# Changing a minibinder's side chains against a hemerythrin family protein

The surface in question runs along two helices of the target, a hemerythrin family protein from Sulfuritalea sp. One helix presents serines and a glycine, followed by charged side chains. The other has a glutamate-rich stretch that gives way to leucine, methionine and alanine.

Target sequence, possibly one domain of the protein: MNHDLLLGLPEIDSEHRALFAQLDRLIGKPQSHSVAEPFSEILSQLGRQIDAHFVSEESLLKACDMPPEELAEHMSAHEEILEQYTRLNLDLMAGKAIGQQSILKMVRGWIVDHVHQYDSRIRQYVSLSEEQ

Starting design, an 81-residue minibinder: MEEKEEEDESEEEIRRKRSILRAKRNKFFFLLYRYPRAGKRAKRGGGSPRAERFYRRIKRLYLEAKSIFSKAKKELEKAEQ

In silico complex, binder last:
Amino acid sequence: MNHDLLLGLPEIDSEHRALFAQLDRLIGKPQSHSVAEPFSEILSQLGRQIDAHFVSEESLLKACDMPPEELAEHMSAHEEILEQYTRLNLDLMAGKAIGQQSILKMVRGWIVDHVHQYDSRIRQYVSLSEEQ
Amino acid sequence: MEEKEEEDESEEEIRRKRSILRAKRNKFFFLLYRYPRAGKRAKRGGGSPRAERFYRRIKRLYLEAKSIFSKAKKELEKAEQ
Repeated sequence: MNHDLLLGLPEIDSEHRALFAQLDRLIGKPQSHSVAEPFSEILSQLGRQIDAHFVSEESLLKACDMPPEELAEHMSAHEEILEQYTRLNLDLMAGKAIGQQSILKMVRGWIVDHVHQYDSRIRQYVSLSEEQ
Repeated sequence: MEEKEEEDESEEEIRRKRSILRAKRNKFFFLLYRYPRAGKRAKRGGGSPRAERFYRRIKRLYLEAKSIFSKAKKELEKAEQ
């Protein structure tokens, strides 16, 4: 999570950093929790963290004079991620054989792509904080 | 009644497996239900058509999960009879 993903928005950059750190930790150590914590609880906590981050981001977007149609598009992108996340949880509940690492990497990829495609454009609406 | 108790270990393993599976599905079911509740926070701004569509999609997924759990529960009950 380097300058390529940094927006120059300390609160949002901090939330992105925390979220990616959590995902990377979970991806890197799959067996450290073989008994203590079921994967379903991990997914619940991760889902709450993602949702809270999107709420925080959307509050910023509403405050930064983003055009209404672009705001709606950005919020729709958040909802698509949340819907896919819910679908993954449903598939796992239905007994679909999906690896835990595959799920975590897939979710990480969705968030990376979202930051690149949508969050990278927030800065142009936070406007003119560069010269100060 | 007549009983072939030679498969007691097999029946116990089946019960243990089913109990574990049921507990996991209950957790996933509550996860999916709780997720739409979190989505309602996004609608606090007046229930826009976009936010309502998103909530309905999540609710549909929750109802699908409930149906999957109900079917598995019925099949487990039949196997236990």

Nothing here is measured experimentally; the structures and the effects on binding are all computed predictions. Each candidate makes one change to the binder and is compared with the running best, initially the starting design.

## 1. Leu61Ile

For the Leu61Ile variant, the predicted binding affinity improves greatly. The starting design cannot be placed on the target with any confidence, whereas this candidate docks with Ile61, on the binder's second helix, against the target's Thr86, Arg87 and Leu90. Isoleucine is leucine's size but branches closer to the backbone, which may suit this spot, though there is no reliable earlier pose to compare. This candidate becomes the running best.

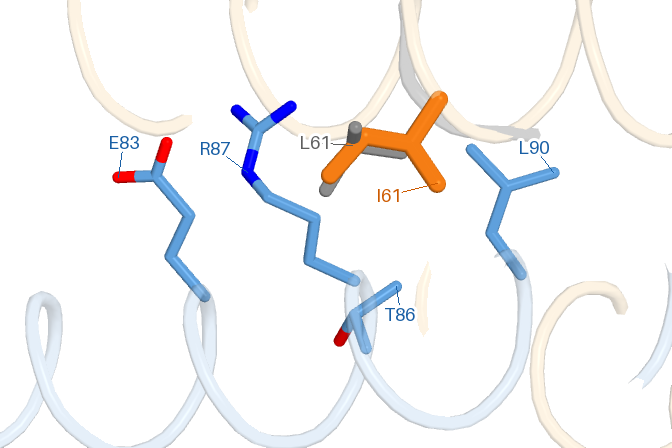
Leu61Ile beside the target's Glu83, Thr86, Arg87 and Leu90, with the old side chain gray, the new one orange and target residues blue. Each close-up shows one of several predicted models, with close polar atoms joined by dashes; the text follows the consensus of the predictions, so the two can differ.

## 2. Phe69Leu

The computed effect of Phe69Leu on binding is favorable. Further along the second helix, both the old ring and the new leucine rest on the target's Met93. Elsewhere, binder Arg22 gains a salt bridge to target Glu37. The smaller aliphatic side chain may settle more easily against methionine, but the unchanged partner leaves the cause uncertain. Leu69 joins Ile61 in the running best.

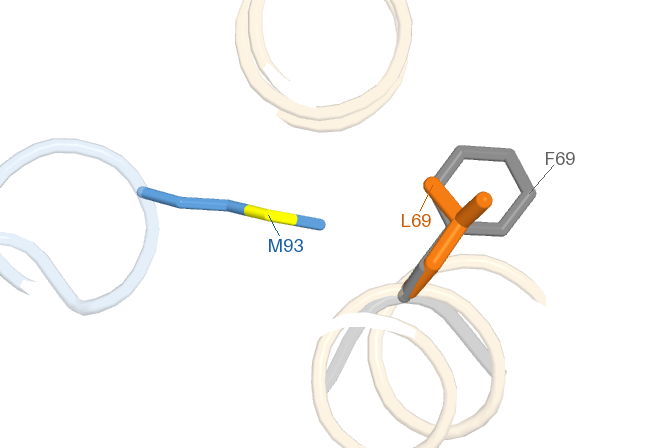
Phe69Leu next to the target's Met93.

## 3. Phe30Lys

The Phe30Lys variant is predicted to bind the target far worse. Phe30, on the binder's first helix, spans both target helices, touching Ser44, Gly47, Tyr85 and Asn89. With lysine the binder adopts another pose, and the new side chain lies against target Arg48. Glycine leaves room for a broad ring, and a thin, charged chain is probably a poor filler for that space. Phe30 stays.

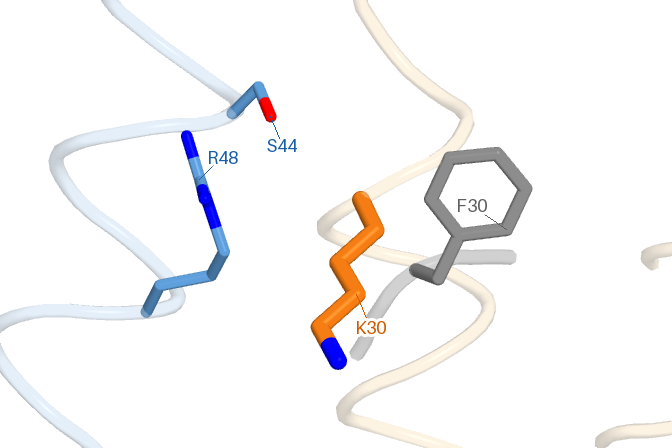
Phe30Lys near the target's Ser44 and Arg48, with the old binder laid onto the new pose.

## 4. Phe54Leu

Phe54Leu comes down to much poorer predicted binding. Phe54, on the second helix, lies against the target's Glu79, Leu82 and Glu83; with leucine, the model finds no convincing placement for the binder. The ring presumably covers the target's leucine and the carbon stems of the glutamates in a way that a smaller side chain cannot. The change is dropped.

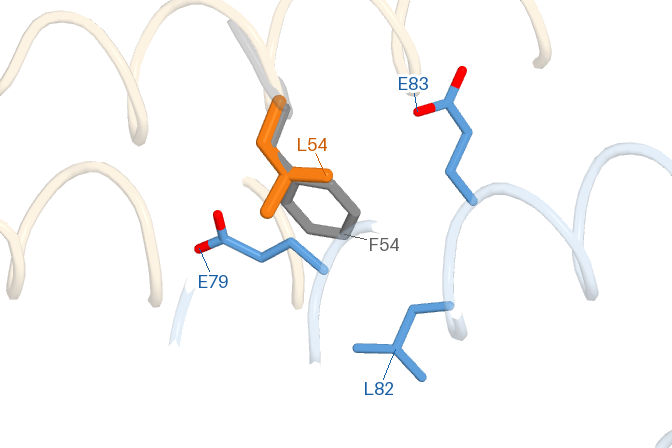
Phe54Leu with the target's Glu79, Leu82 and Glu83, the variant laid onto the earlier design's pose.

## 5. Phe28Tyr

Modelled binding to the target after Phe28Tyr is sharply reduced. Either ring at this first-helix position touches the target's Met93. However, binder Arg22 loses its salt bridge to Glu37, and binder Arg41 no longer packs against Glu79. The added hydroxyl may be unwelcome beside a nonpolar partner, although the local contact does not explain so large a loss. The running best keeps Phe28.

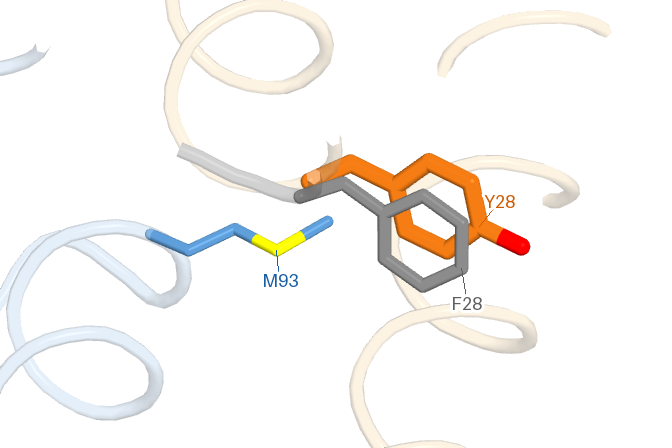
Phe28Tyr beside the target's Met93.

## 6. Tyr33Phe

If we introduce Tyr33Phe, we expect much looser binding. The first-helix ring still rests on the target's Arg48 and Asp51, but its hydrogen bond to Asp51 goes with the hydroxyl. Binder Lys27 picks up Ser40, while binder Arg22, Arg50 and Leu69 lose contacts. A carboxylate is a good hydrogen-bond acceptor, and I read the hydroxyl as helping to hold this helix in register. Tyr33 stays.

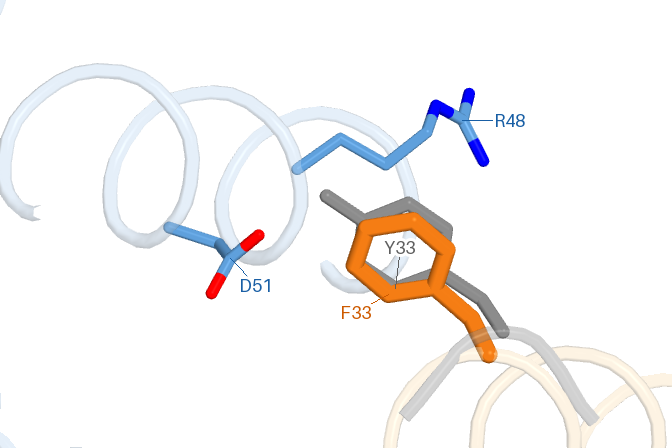
Tyr33Phe against the target's Arg48 and Asp51.

## 7. Ile68Leu

For the Ile68Leu variant, the computed affinity declines steeply. Both isomers reach from the second helix to the target's Met93 and Ala94. Binder Arg37 gains packing against Asp51, but neighboring Leu69 comes off Met93 and the Arg22 salt bridge disappears. Moving the branch point may disturb how the binder's side chains fit together around the methionine. We keep Ile68.

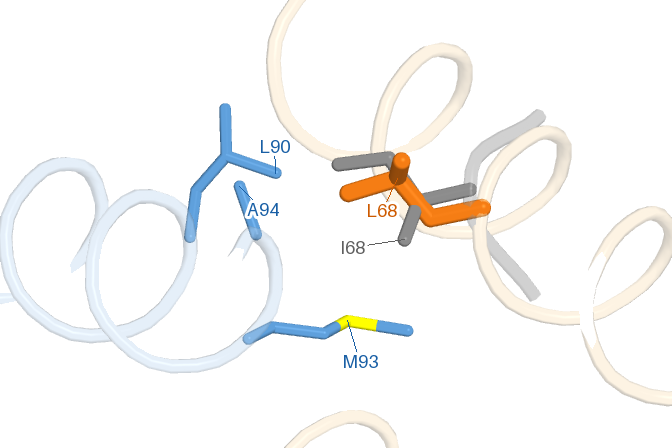
Ile68Leu with the target's Leu90, Met93 and Ala94.

## 8. Lys24Arg

The predicted effect of Lys24Arg on binding is unfavorable. From the first helix, both lysine and arginine lie against the target's Met93 and hydrogen-bond to its backbone. The bulkier guanidinium group thus adds no new partner, and binder Arg22 loses its bridge to Glu37. The contacts at position 24 itself do not account for the decline. Lys24 is retained.

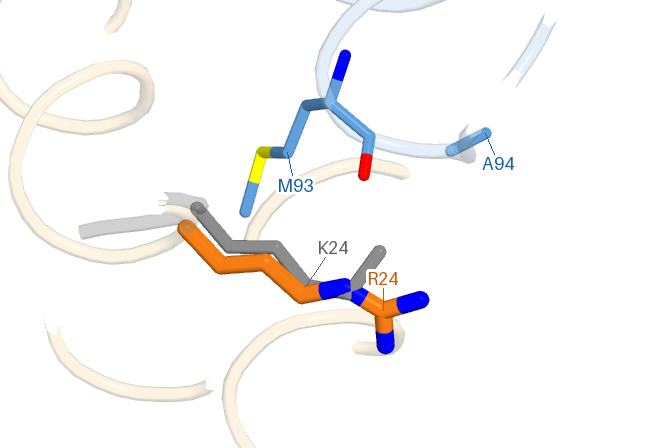
Lys24Arg near the target's Met93 and Ala94.

## 9. Ile68Tyr

The Ile68Tyr variant is expected to bind the target much worse. Isoleucine sits against the target's Met93 and Ala94, while the tyrosine candidate has no trustworthy docked position. A long ring with a polar tip may simply not fit here. Since leucine also fares badly, the site seems to select for isoleucine's shape as well as its nonpolar character. The running best is unchanged.

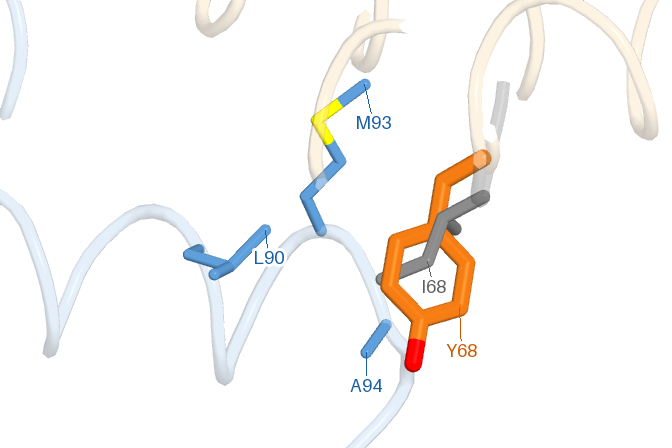
Ile68Tyr alongside the target's Leu90, Met93 and Ala94.

## 10. Phe30Leu

With Phe30Leu, the upshot is poorer modelled binding. Leucine keeps the target's Ser44 but no longer reaches Gly47, Tyr85 or Asn89, and binder Arg22 and Leu69 lose their contacts too. The loss is milder than with lysine. That suggests nonpolar bulk does part of the job, while the full ring is needed to bridge the target helices. Phe30 remains.

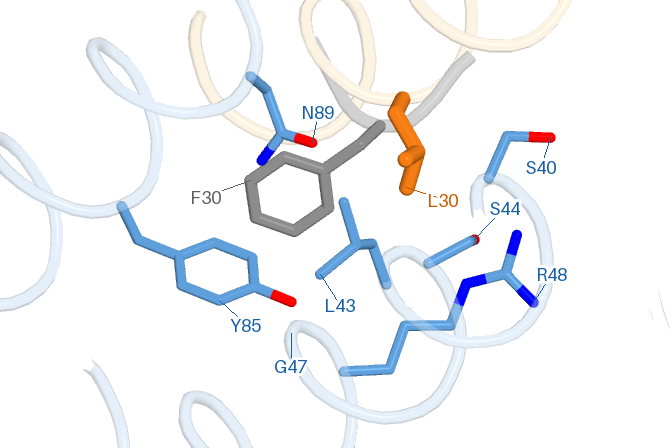
Phe30Leu among target residues including Ser44, Gly47, Tyr85 and Asn89.

## 11. Ile61Ala

Predicted binding to the target after Ile61Ala is greatly reduced. Alanine only grazes the target's Thr86 and Leu90 and misses Arg87. Binder Lys27 and Arg34 gain packing, but Phe28, Tyr33 and Arg50 lose some, so the disturbance reaches both binder helices. Taken with the original leucine, this suggests that position 61 needs both enough bulk and the appropriate branching. Ile61 stays.

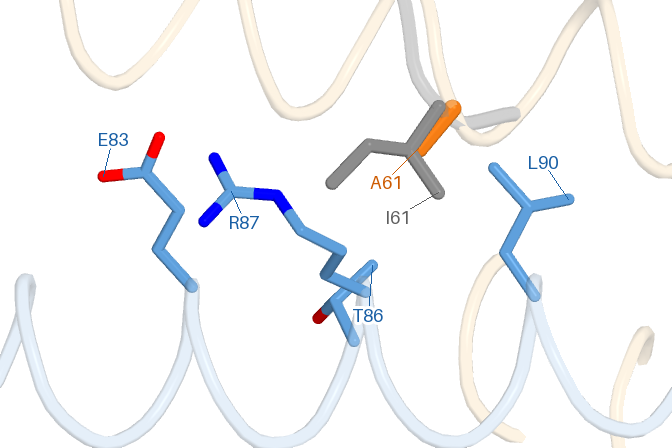
Ile61Ala facing the target's Glu83, Thr86, Arg87 and Leu90.

## 12. Arg41Val

Introduce Arg41Val, and the model gives much looser binding. Arg41, on the first helix, forms salt bridges with the target's Glu58 and Glu79. Valine still touches Glu79 but cannot pair with either charge. Binder Tyr33 also loses packing against Asp51, and Arg50 against Met75 and Glu79. This acidic patch appears to need a long, positive side chain. The change is discarded.

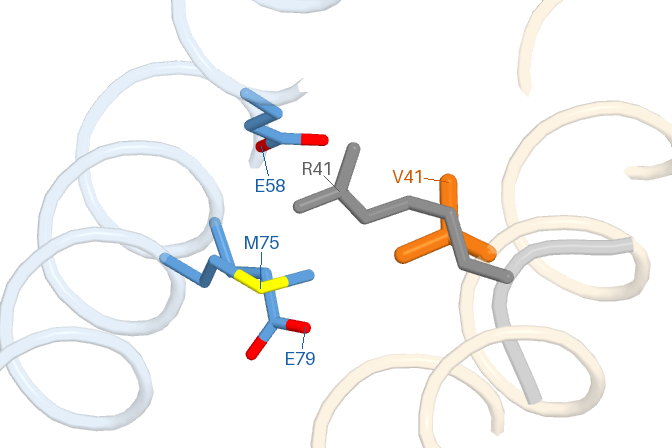
Arg41Val with the target's Glu58, Met75 and Glu79.

## 13. Arg41Asn

For the Arg41Asn variant, the modelled affinity falls a long way. The salt bridges to the target's Glu58 and Glu79 vanish, and asparagine makes no lasting contact in their place. Binder Arg50 again loses its packing against Met75 and Glu79. Polarity alone seems insufficient: like valine, asparagine lacks arginine's reach and charge. We keep Arg41.

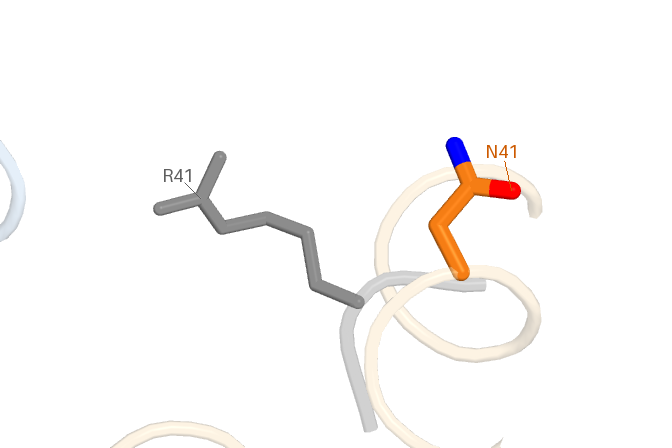
Arg41Asn with the old binder laid onto the new pose and no target residue close enough to draw.

## 14. Phe54Tyr

The computed effect of Phe54Tyr on binding is strongly unfavorable. Tyrosine stays against the target's Glu79 and Glu83 but gives up Leu82. Binder Arg34 now touches that leucine, while binder Arg50 leaves Met75. Despite the nearby carboxylates, the hydroxyl gains no hydrogen bond and may push the ring out of its seat. Together with the leucine result, this argues for a plain aromatic ring, and Phe54 stays.

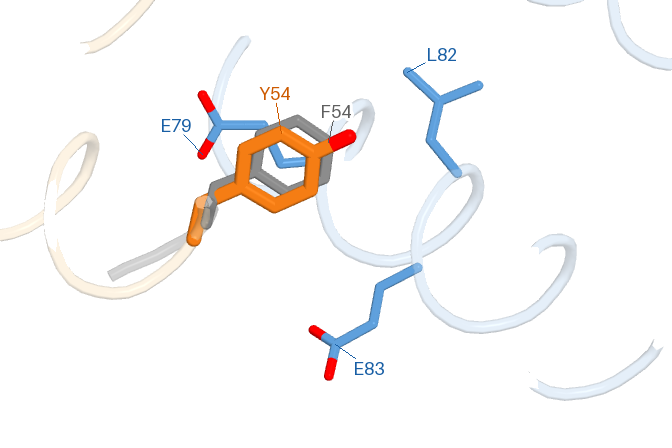
Phe54Tyr against the target's Glu79, Leu82 and Glu83.

## 15. Arg37Asn

The Arg37Asn variant binds the target far worse in the prediction. Arg37, on the first helix, only brushes the target's Asp51. The candidate docks differently, with Asn37 glancing off Met93 at the other end of the site. So faint an original contact does not explain the loss, though positive charge near the acidic surface might help orient the binder. Arg37 is retained.

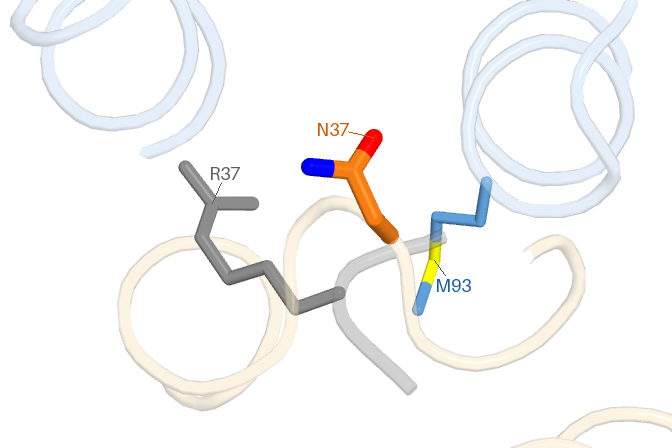
Arg37Asn near the target's Met93, with the old binder laid onto the new pose.

## 16. Arg57Asn

The net result of Arg57Asn is much poorer predicted binding. This second-helix position still packs against the target's Glu83, but a neutral hydrogen bond replaces the salt bridge. Binder Arg50 loses Met75 and Glu79, salt bridge included. Binder Lys27 gains Ser40, while binder Arg44 comes close to the like-charged target Lys62. Giving up one charge pair seems to unsettle its neighbors. Arg57 stays.

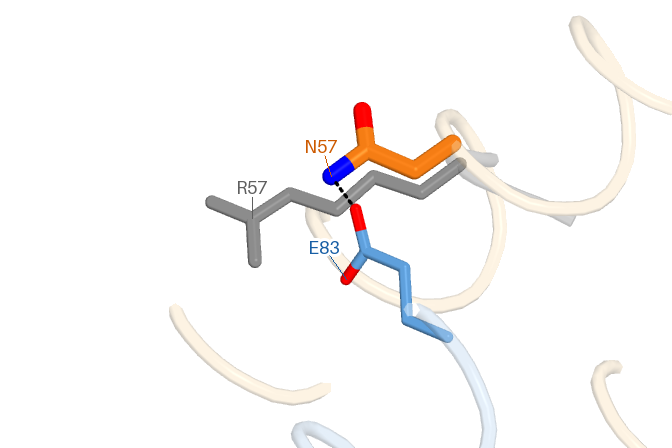
Arg57Asn beside the target's Glu83.

## 17. Lys27Gln

Computed binding to the target after Lys27Gln is essentially unchanged. Glutamine keeps this first-helix position's contacts with the target's Leu92 and Met93, adds Ser40 and Asn89, and hydrogen-bonds to the Met93 backbone. Binder Asn26 also engages Ser40 and Glu41. Against that, binder Arg22, Arg50 and Leu69 lose contacts, so gains and losses may cancel. The running best keeps Lys27.

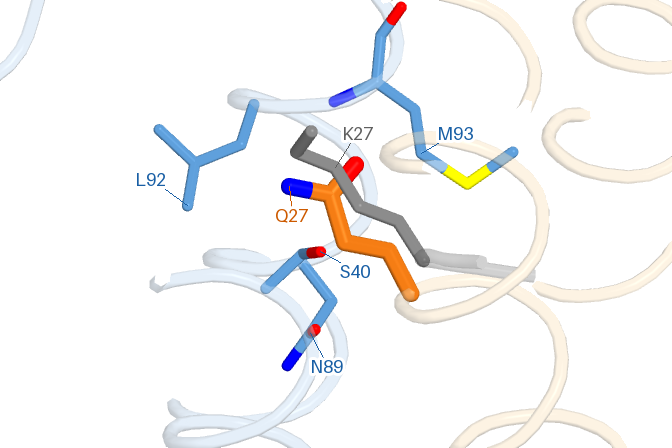
Lys27Gln with the target's Ser40, Asn89, Leu92 and Met93.

## 18. Phe29Ser

If we introduce Phe29Ser, we see tighter predicted binding. The first-helix phenylalanine has no persistent partner on the target, whereas serine hydrogen-bonds to the target's Ser44. A small hydroxyl probably suits this polar edge better than an idle ring. The gain comes despite losing the bridge from binder Arg22 to Glu37, so that pair appears dispensable. Ser29 enters the running best.

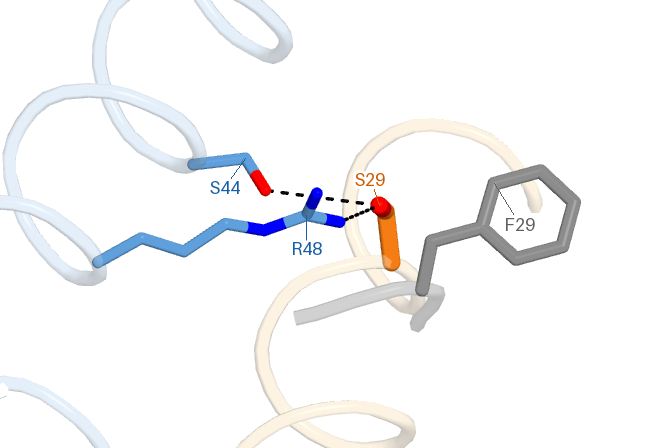
Phe29Ser near the target's Ser44 and Arg48.

## What this target wants from a binder

The best design overall is candidate 18, combining Leu61Ile, Phe69Leu and Phe29Ser. It is predicted to bind far better than the starting design, with a confidently modelled interface.

Final sequence: MEEKEEEDESEEEIRRKRSILRAKRNKFSFLLYRYPRAGKRAKRGGGSPRAERFYRRIKRIYLEAKSILSKAKKELEKAEQ

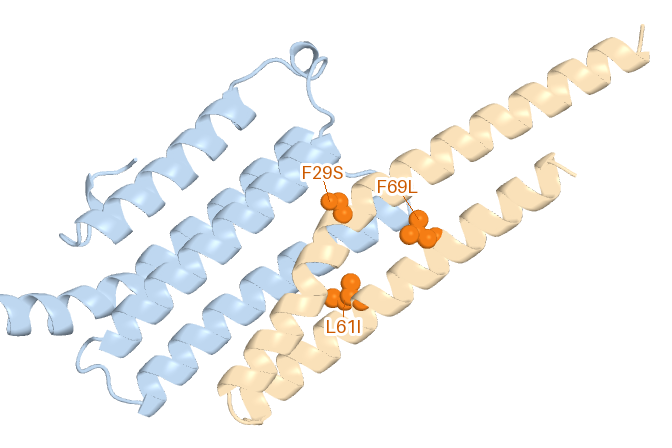
The final complex, with the target pale blue, the binder pale orange and the side chains that differ from the start as orange spheres.

Around the target's Leu90, Met93 and Ala94, the predictions favor closely fitted nonpolar side chains on the binder: isoleucine at 61 and 68, leucine at 69 and phenylalanine at 28. They also favor plain phenylalanine at binder position 30, bridging the target helices over Gly47, and at 54, covering Leu82.

On the acidic stretch, they favor long, positive side chains. Binder Arg41 pairs with Glu58 and Glu79, and Arg57 with Glu83. Binder Arg34 and Arg50 also form salt bridges, to Asp51 and Glu79 respectively, as does Glu64 to the target's Arg87, though these positions are untested. Binder hydroxyls are favored where they find a partner, as Tyr33 does in Asp51 and Ser29 in Ser44. Lysine is preferred to arginine at 24, while 27 tolerates lysine or glutamine.

The predictions argue against shrinking the fitted nonpolar side chains at 30, 54 and 61, adding hydroxyls at 28 and 54, or replacing the arginines at 37, 41 and 57 with short, neutral residues. Even an exchange of isoleucine for leucine at 61 or 68 is disfavored, so on this surface shape appears to matter as much as chemical class.